# Tuning a nanobody against a Bacteroidota β-hydroxyacid dehydrogenase

The starting design was a 112-residue nanobody seated across helices and an adjoining loop of a 3-hydroxyisobutyrate dehydrogenase-like β-hydroxyacid dehydrogenase from Bacteroidota. All structures and binding outcomes here were predicted by computer, and none was measured.

Target sequence: MLENLGQGIVDFGEGAGANVVKIAGNFMIMASMEMMAEAYTLAEKSGVDRLKVAEFFGATLFNAPIFQNYGKLIASKQYEPVGFKSKLGLKDARLAFKLSQQTETPMPVVNTVHNRLLSAVAKGWGETDWVEGVGRGVCEDAGV

Starting nanobody: EVQLVESGGGLVQAGGSLRLSCVASGIKSNTFGMAWYRQPPGNERDWVATIKWGEADYADSVKGRFTVSRDNAKNTLYLQMNSLEPEDTATYYCWDQLYIIWGQGTLVTVSS

This is the structural model for those sequences.
């Protein structure tokens, strides 16, 4: 199946190759959420409007749907309704780590997102959206 | 800009089948995940099925009876609903995970 993931059409075939792209894609989404949650929390703790920062970066450096849409939810702390559960995000982080080990591909960032979502599930947030699992976790760690 | 429009709902007898469609328009980039939710009368919106990176997943209450699929060329998400039960009566909504948008819904009524 051809899948258009942006400006062009890329065919990864079926089976193992397509599965690798799926794992990498989910990893990049989770890493992006963690990165944005930390950046916008830093802005808030520094007395800067986190919504304005998210809008600015979404219009400039990070002008792509994933940053614009997920950034808005993270910056606004509006996590409902649930679209993809935190416990499923944790499963995806584990898949990325497993593949990194099997292929000897060091992925230090996967440890961060894995532990973030593990913490969310441990706190009883497994049924919340993964944006909340990440965003709320970062905020609570920073006391906001 | 990006819009989702559901169709295919209606009245059906228990044991019957329906196929719902959700057409996406205004898309710049193909999404990586879409889902169906339903809101029974007087209740909260419940997850039904997701297709993400081409892989389908289902709520326990519909597993084996419903099939989700996507036609990337037509930007259309489908839900094939078989062996319908009165408890499946709800407004069915389409959701896109990249654009974080909802359709307006299509009503399914399953009569005894």
């Amino acid at each position: 199946m051809l899948e258009n993931l942006g400006q062009g059409i890329v065919d990864f075939g079926e089976g193992a190759g397509a599965n690798v792209v799926k794992i990498a894609g989910n990893f990049m989404i989770m890493a992006s959420m963690e990165m944005m949650a930390e950046a916008y929390t830093l802005a808030e703790k520094s007395g800067v409007d986190r919504l304005k920062v998210a809008e600015f970066f979404g219009a400039t450096l990070f002008n792509a749907p994933i940053f614009q849409n997920y950034g808005k939810l993270i910056a606004s702390k509006q996590y409902e309704p649930v679209g993809f559960k935190s416990k499923l995000g944790l499963k995806d982080a584990r898949l990325a780590f497993k593949l990194s080990q099997q292929t000897e591909t060091p992925m230090p960032v996967v440890n961060t997102v894995h532990n973030r979502l593990l913490s969310a599930v441990a706190k009883g947030w497994g049924e919340t959206d993964w944006v909340e699992g990440v965003g709320r976790g970062v905020c609570e760690d920073a006391g906001v | 800009e990006v819009q989702l429009v559901e169709s295919g709902g209606g009245l059906v007898q228990a044991g019957g089948s329906l196929r719902l469609s959700c057409v996406a328009s205004g898309i710049k980039s193909n999404t990586f995940g879409m889902a169906w939710y339903r809101q029974p009368p007087g209740n909260e919106r419940d997850w039904v099925a997701t297709i993400k990176w081409g892989e389908a997943d289902y709520a326990d209450s519909v597993k084996g009876r419903f099939t989700v699929s996507r036609d990337n060329a037509k930007n259309t998400l489908y839900l094939q609903m078989n062996s319908l039960e009165p408890e499946d009566t709800a407004t069915y909504y389409c959701w896109d995970q990249l654009y974080i948008i909802w359709g307006q819904g299509t009503l399914v009524t399953v009569s005894s």

Numbering is sequential along each chain. In CDR1, binder F32 rested on target I29. In CDR2, W53 lay along the target helix bearing K22, G25 and N26, while K52 and E55 formed salt bridges with target D92 and K22, respectively. CDR3 covered target P65, I66, N69, Y70 and L73, and framework residues met the target's P81–G83 loop stretch. Each step altered the current lead, the best design up to that point.

## 1. N30S

Binder N30, in CDR1, had no steady target contact. Swapping it for serine was expected to hurt. The variant could not be placed reliably on the target, a result the contacts did not explain.

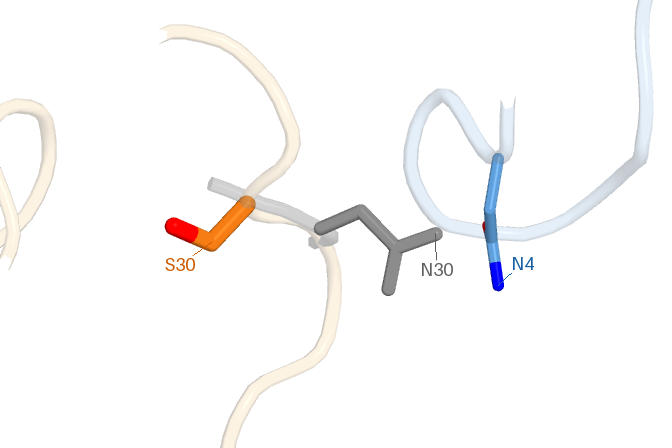
N30S near target N4, with the old side chain gray, the new one orange and the target blue. Dashes in these pictures mark polar contacts in a single prediction; only those that persist from model to model count as bonds in the text.

## 2. K28H

Histidine replaced K28, another CDR1 residue without a lasting partner. The modelled interaction got weaker. No dependable binding pose emerged, though there had been no obvious contact to lose.

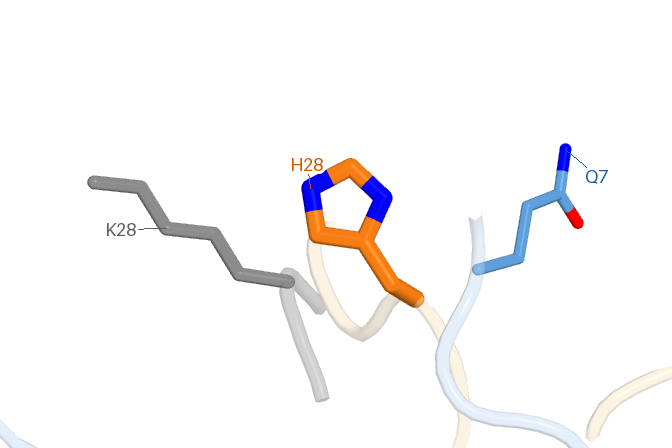
K28H beside target Q7.

## 3. W53Q

Binder W53, which lay against target K22, G25 and N26 and hydrogen-bonded to the last, became glutamine. Predicted binding was about the same, and the starting design remained the lead. Q53 only grazed target A18, but the nanobody shifted, bringing F32, Y37 and K52 against target G25, G83 and K22, respectively. These contacts may have offset the missing ring.

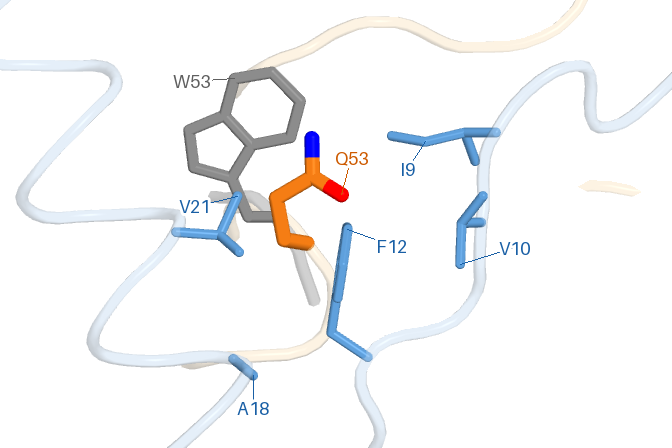
W53Q with target I9, V10, F12, A18 and V21, the old binder overlaid on the new pose.

## 4. G33V

G33 in CDR1 lacked both a side chain and a steady contact. With valine there, the modelled interaction got stronger, and this variant became the current lead. V33 nestled against target G83 and F84, probably filling a nonpolar gap. Binder F32 also reached target W130 and binder E55 paired with target K91, although some hydrogen bonds elsewhere were lost.

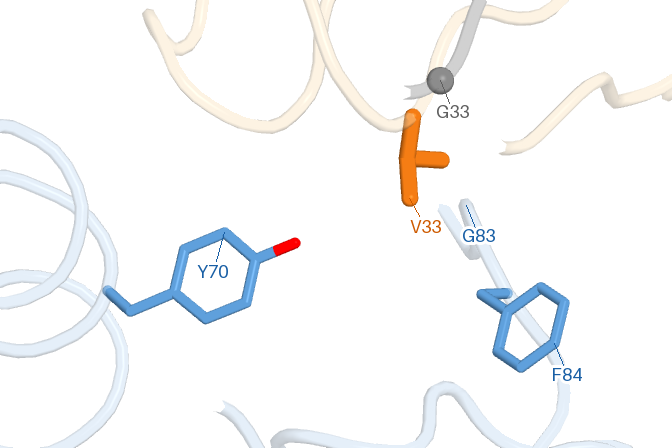
G33V with target Y70, G83 and F84.

## 5. K28T/W53H/D57G/L98M

Before these swaps, binder K28 brushed target Q7, and W53 covered target L5, K22, G25 and N26. D57 in CDR2 paired with target K85 and touched L88, while L98 in CDR3 sat on target P65, I66 and Y70, with a backbone hydrogen bond to N69. The combination was expected to hurt badly. It yielded no trustworthy pose. Removing a salt bridge and shrinking a ring were plausible causes, but no swap could be singled out.

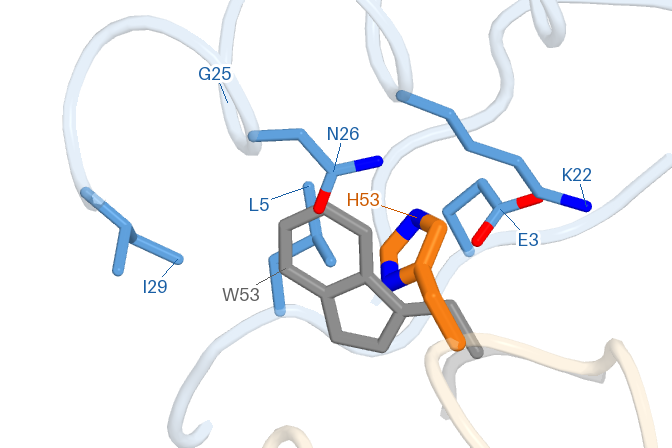
W53H with target L5, K22, G25 and N26, the variant overlaid on the earlier pose.

## 6. F32Y

This swap added a hydroxyl to binder F32, whose ring lay against target I29 and W130. The modelled interaction became far weaker, and the nanobody's placement grew uncertain. A buried hydroxyl needs a hydrogen-bond partner, which this nonpolar spot may not have offered.

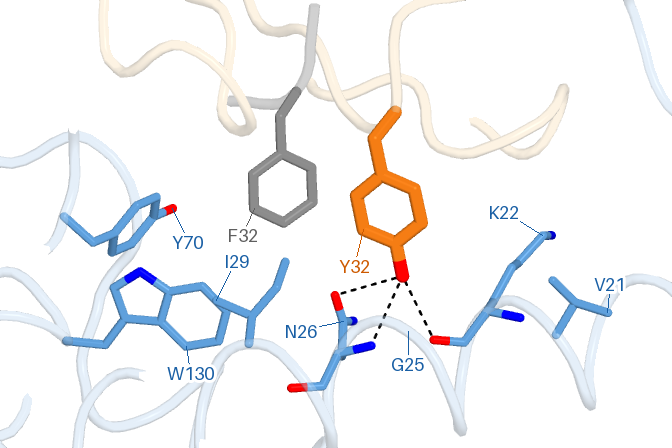
F32Y among target G25, N26, I29, Y70 and W130.

## 7. S29R

Arginine replaced S29 of CDR1, which skimmed target G6 and P65. This was expected to hurt greatly. No convincing complex formed, perhaps because a long, charged side chain was poorly tolerated at this edge.

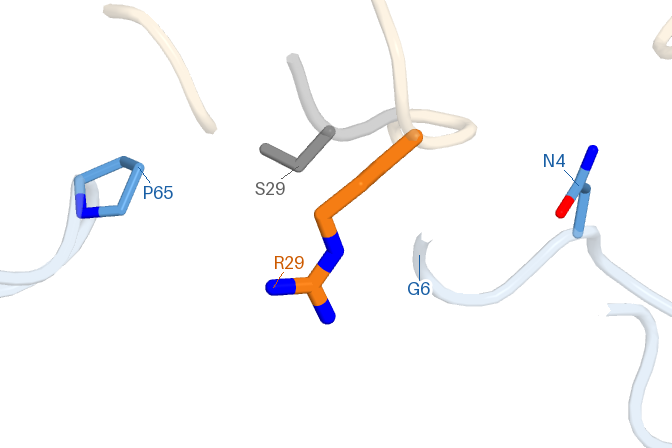
S29R near target N4, G6 and P65.

## 8. L98I

Binder L98, resting on target P65, I66 and Y70, became its isomer isoleucine. The modelled interaction weakened. I98 kept the backbone hydrogen bond to target N69 but left Y70, and the pose moved, separating binder F32 from target I29 and W130. Branching closer to the backbone probably fitted this surface less well.

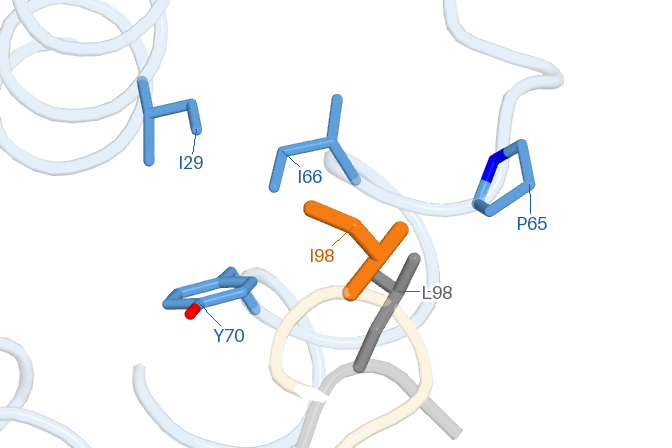
L98I with target I29, P65, I66 and Y70.

## 9. I100L

I100 in CDR3 leaned on target N69 and L73. The swap to leucine was expected to help, and it joined G33V in the current lead. L100 kept the same partners, while binder T50 gained contact with target G83. Leucine's shape may have let the nanobody settle more snugly.

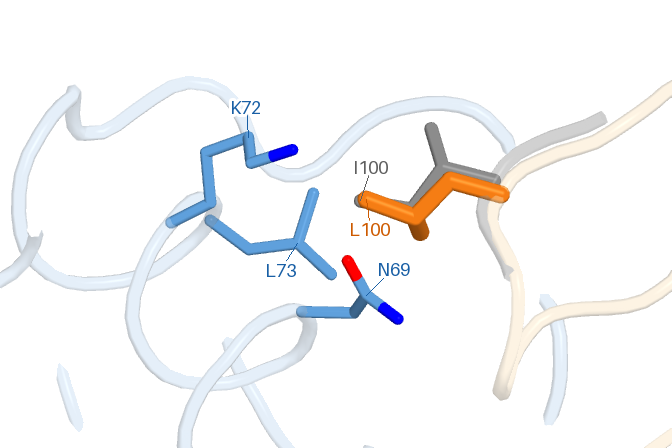
I100L beside target N69, K72 and L73.

## 10. L100F

The new L100, on target N69 and L73, was changed to phenylalanine. A much weaker modelled interaction followed. F100 kept target L73 but left N69 and reached E80 and P81, suggesting that the ring was too bulky for leucine's niche.

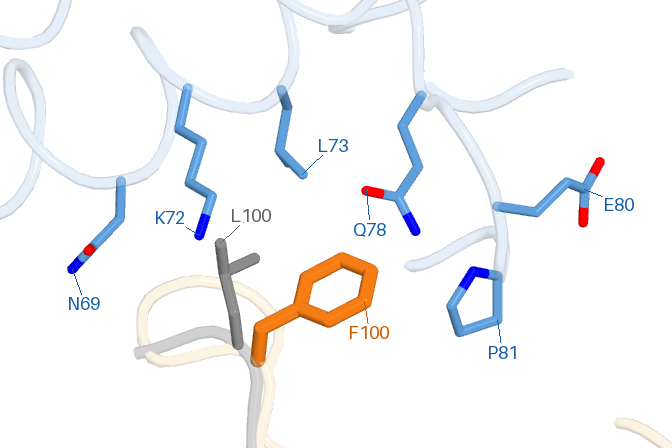
L100F with target N69, L73, E80 and P81.

## 11. W53Y

Tyrosine replaced binder W53, which spanned target L5, K22, G25 and N26. The swap was expected to hurt severely, and it left the binding pose unresolved. Because glutamine had been tolerated in the starting design, smaller size alone was an unlikely cause. Tyrosine's geometry or the lead's altered seating may have mattered.

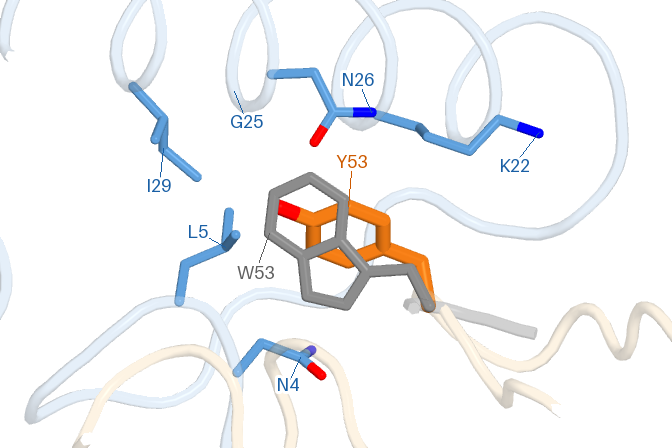
W53Y with target L5, K22, G25 and N26.

## 12. Y99S

Y99 in CDR3, lying against target P65, was cut down to serine. The modelled interaction got far weaker. S99 merely brushed target N69, and the nanobody shifted, losing CDR2 packing on target G25, N26 and G83. Aromatic rings stack well on proline, so this contact may have steadied the whole pose.

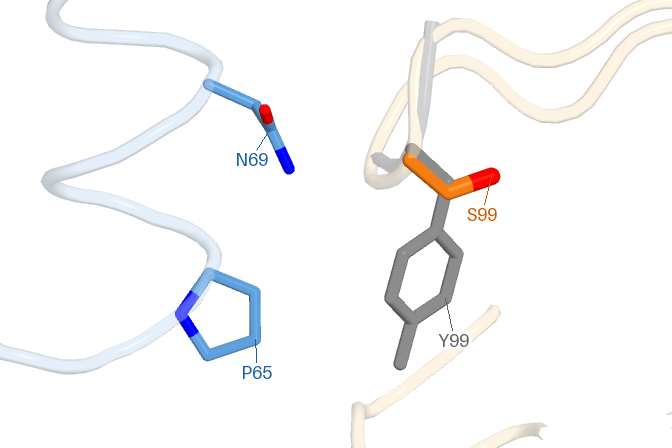
Y99S near target P65 and N69.

## 13. D57N

Binder D57 formed a salt bridge with target K85 and touched L88. Asparagine, similar in shape but neutral, was expected to hurt considerably. N57 still touched target L88, but the salt bridge vanished, along with some packing by binder T50 and W53. The negative charge therefore appeared important.

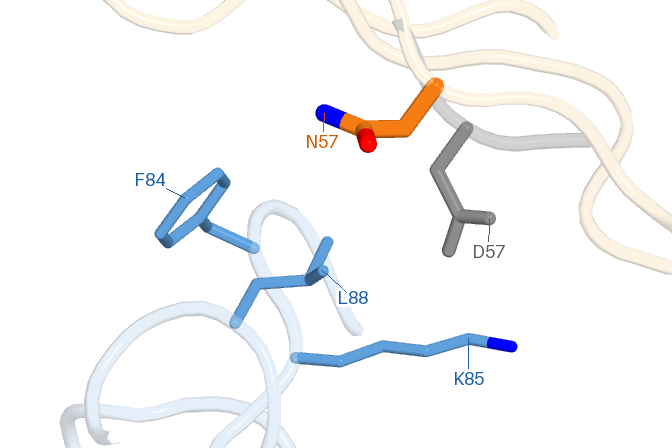
D57N with target F84, K85 and L88.

## 14. N30Y/L98K/Y99V/L100V

In the current lead, binder N30 hydrogen-bonded to the backbone of target N4, while L98, Y99 and L100 together covered target P65, I66, N69 and L73. Swapping all four made the modelled interaction much weaker, with no reliable pose. Adding charge and trimming side chains probably spoiled the largely nonpolar CDR3 patch, though the individual effects were not separable.

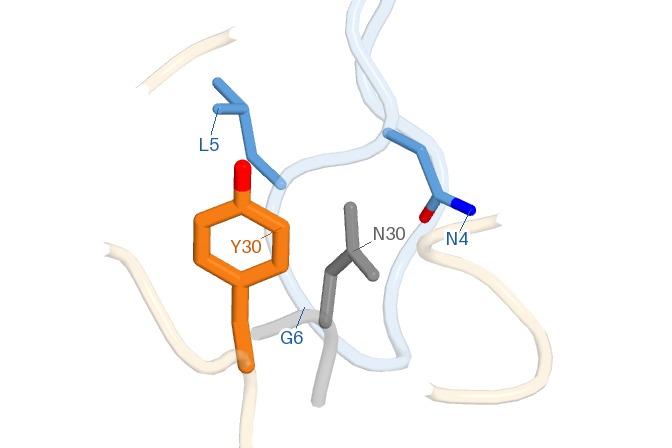
N30Y beside target N4, L5 and G6.

## 15. T31F/K52N/G54D/A56T

Binder T31, G54 and A56 had no steady contacts. K52 paired with target D92, hydrogen-bonded to N26 and lay against F84 and W130. Together, the swaps were expected to help, and all four entered the current lead.

F31 met target L5, and D54 formed a salt bridge with target K22. N52 retained only target F84, and T56 found no steady partner. The new contacts may have outweighed those surrendered by the lysine, but no swap was tested alone.

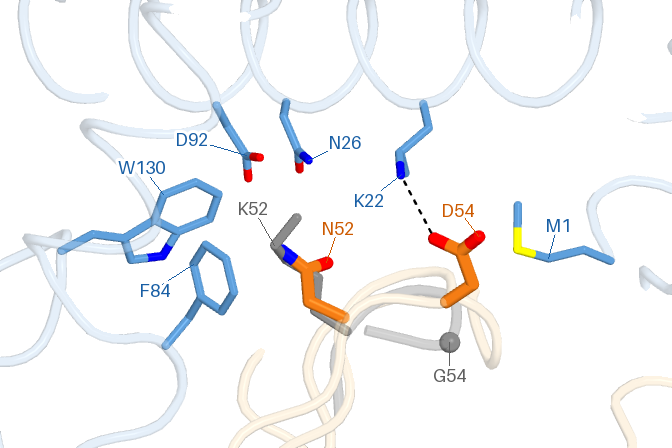
K52N and G54D with target K22, N26, F84, D92 and W130.

## 16. S29F

Binder S29, by now without a steady contact, became phenylalanine. The modelled interaction was essentially unchanged, so the swap was not kept. F29 only grazed target Q7. Its tolerance hinted that bulk alone had not been arginine's problem, although the lead had changed since then.

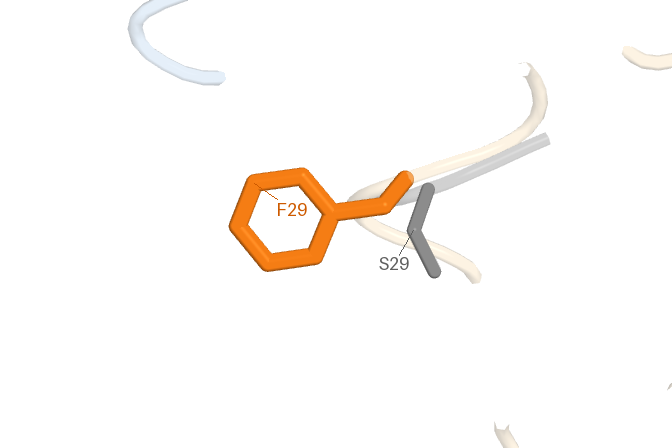
S29F, with no target residue near enough to draw.

## The final design and what the target favors

The best design was the lead from step 15, carrying T31F/G33V/K52N/G54D/A56T/I100L. Its modelled interaction was far stronger than the starting design's, and its interface was predicted with confidence.

Final nanobody: EVQLVESGGGLVQAGGSLRLSCVASGIKSNFFVMAWYRQPPGNERDWVATINWDETDYADSVKGRFTVSRDNAKNTLYLQMNSLEPEDTATYYCWDQLYLIWGQGTLVTVSS

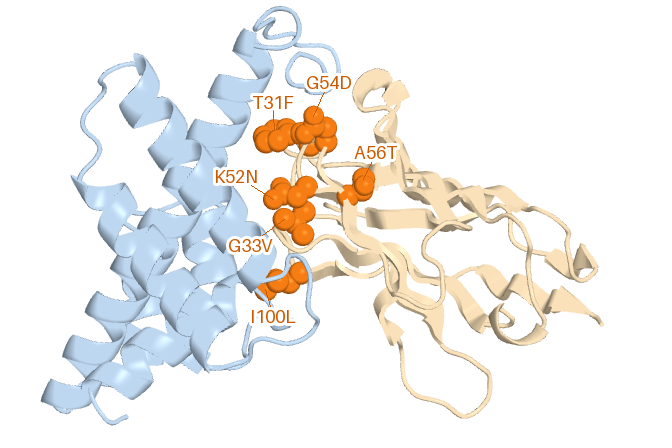
The final complex, with the target pale blue, the binder pale orange and side chains differing from the start as orange spheres.

The predictions favored a closely fitted nonpolar core: binder F32 against target I29, I66, Y70 and W130, and valine at binder position 33 against target G83 and F84. In CDR3, they favored leucines at 98 and 100 flanking an aromatic residue at 99, spread along the target helix from P65 to L73.

Around that core, the preferred design set acidic side chains opposite lysines, pairing binder D54, E55 and D57 with target K22, K91 and K85, respectively. Only the charge at 57 was tested alone, and F31, N52, D54 and T56 were supported only as a group.

The predictions argued against tyrosine at binder positions 32 or 53, isoleucine at 98, serine at 99, phenylalanine at 100 and loss of the charge at 57. They also called for care at positions 28–30, where swaps could unsettle the modelled complex despite little direct contact with the target.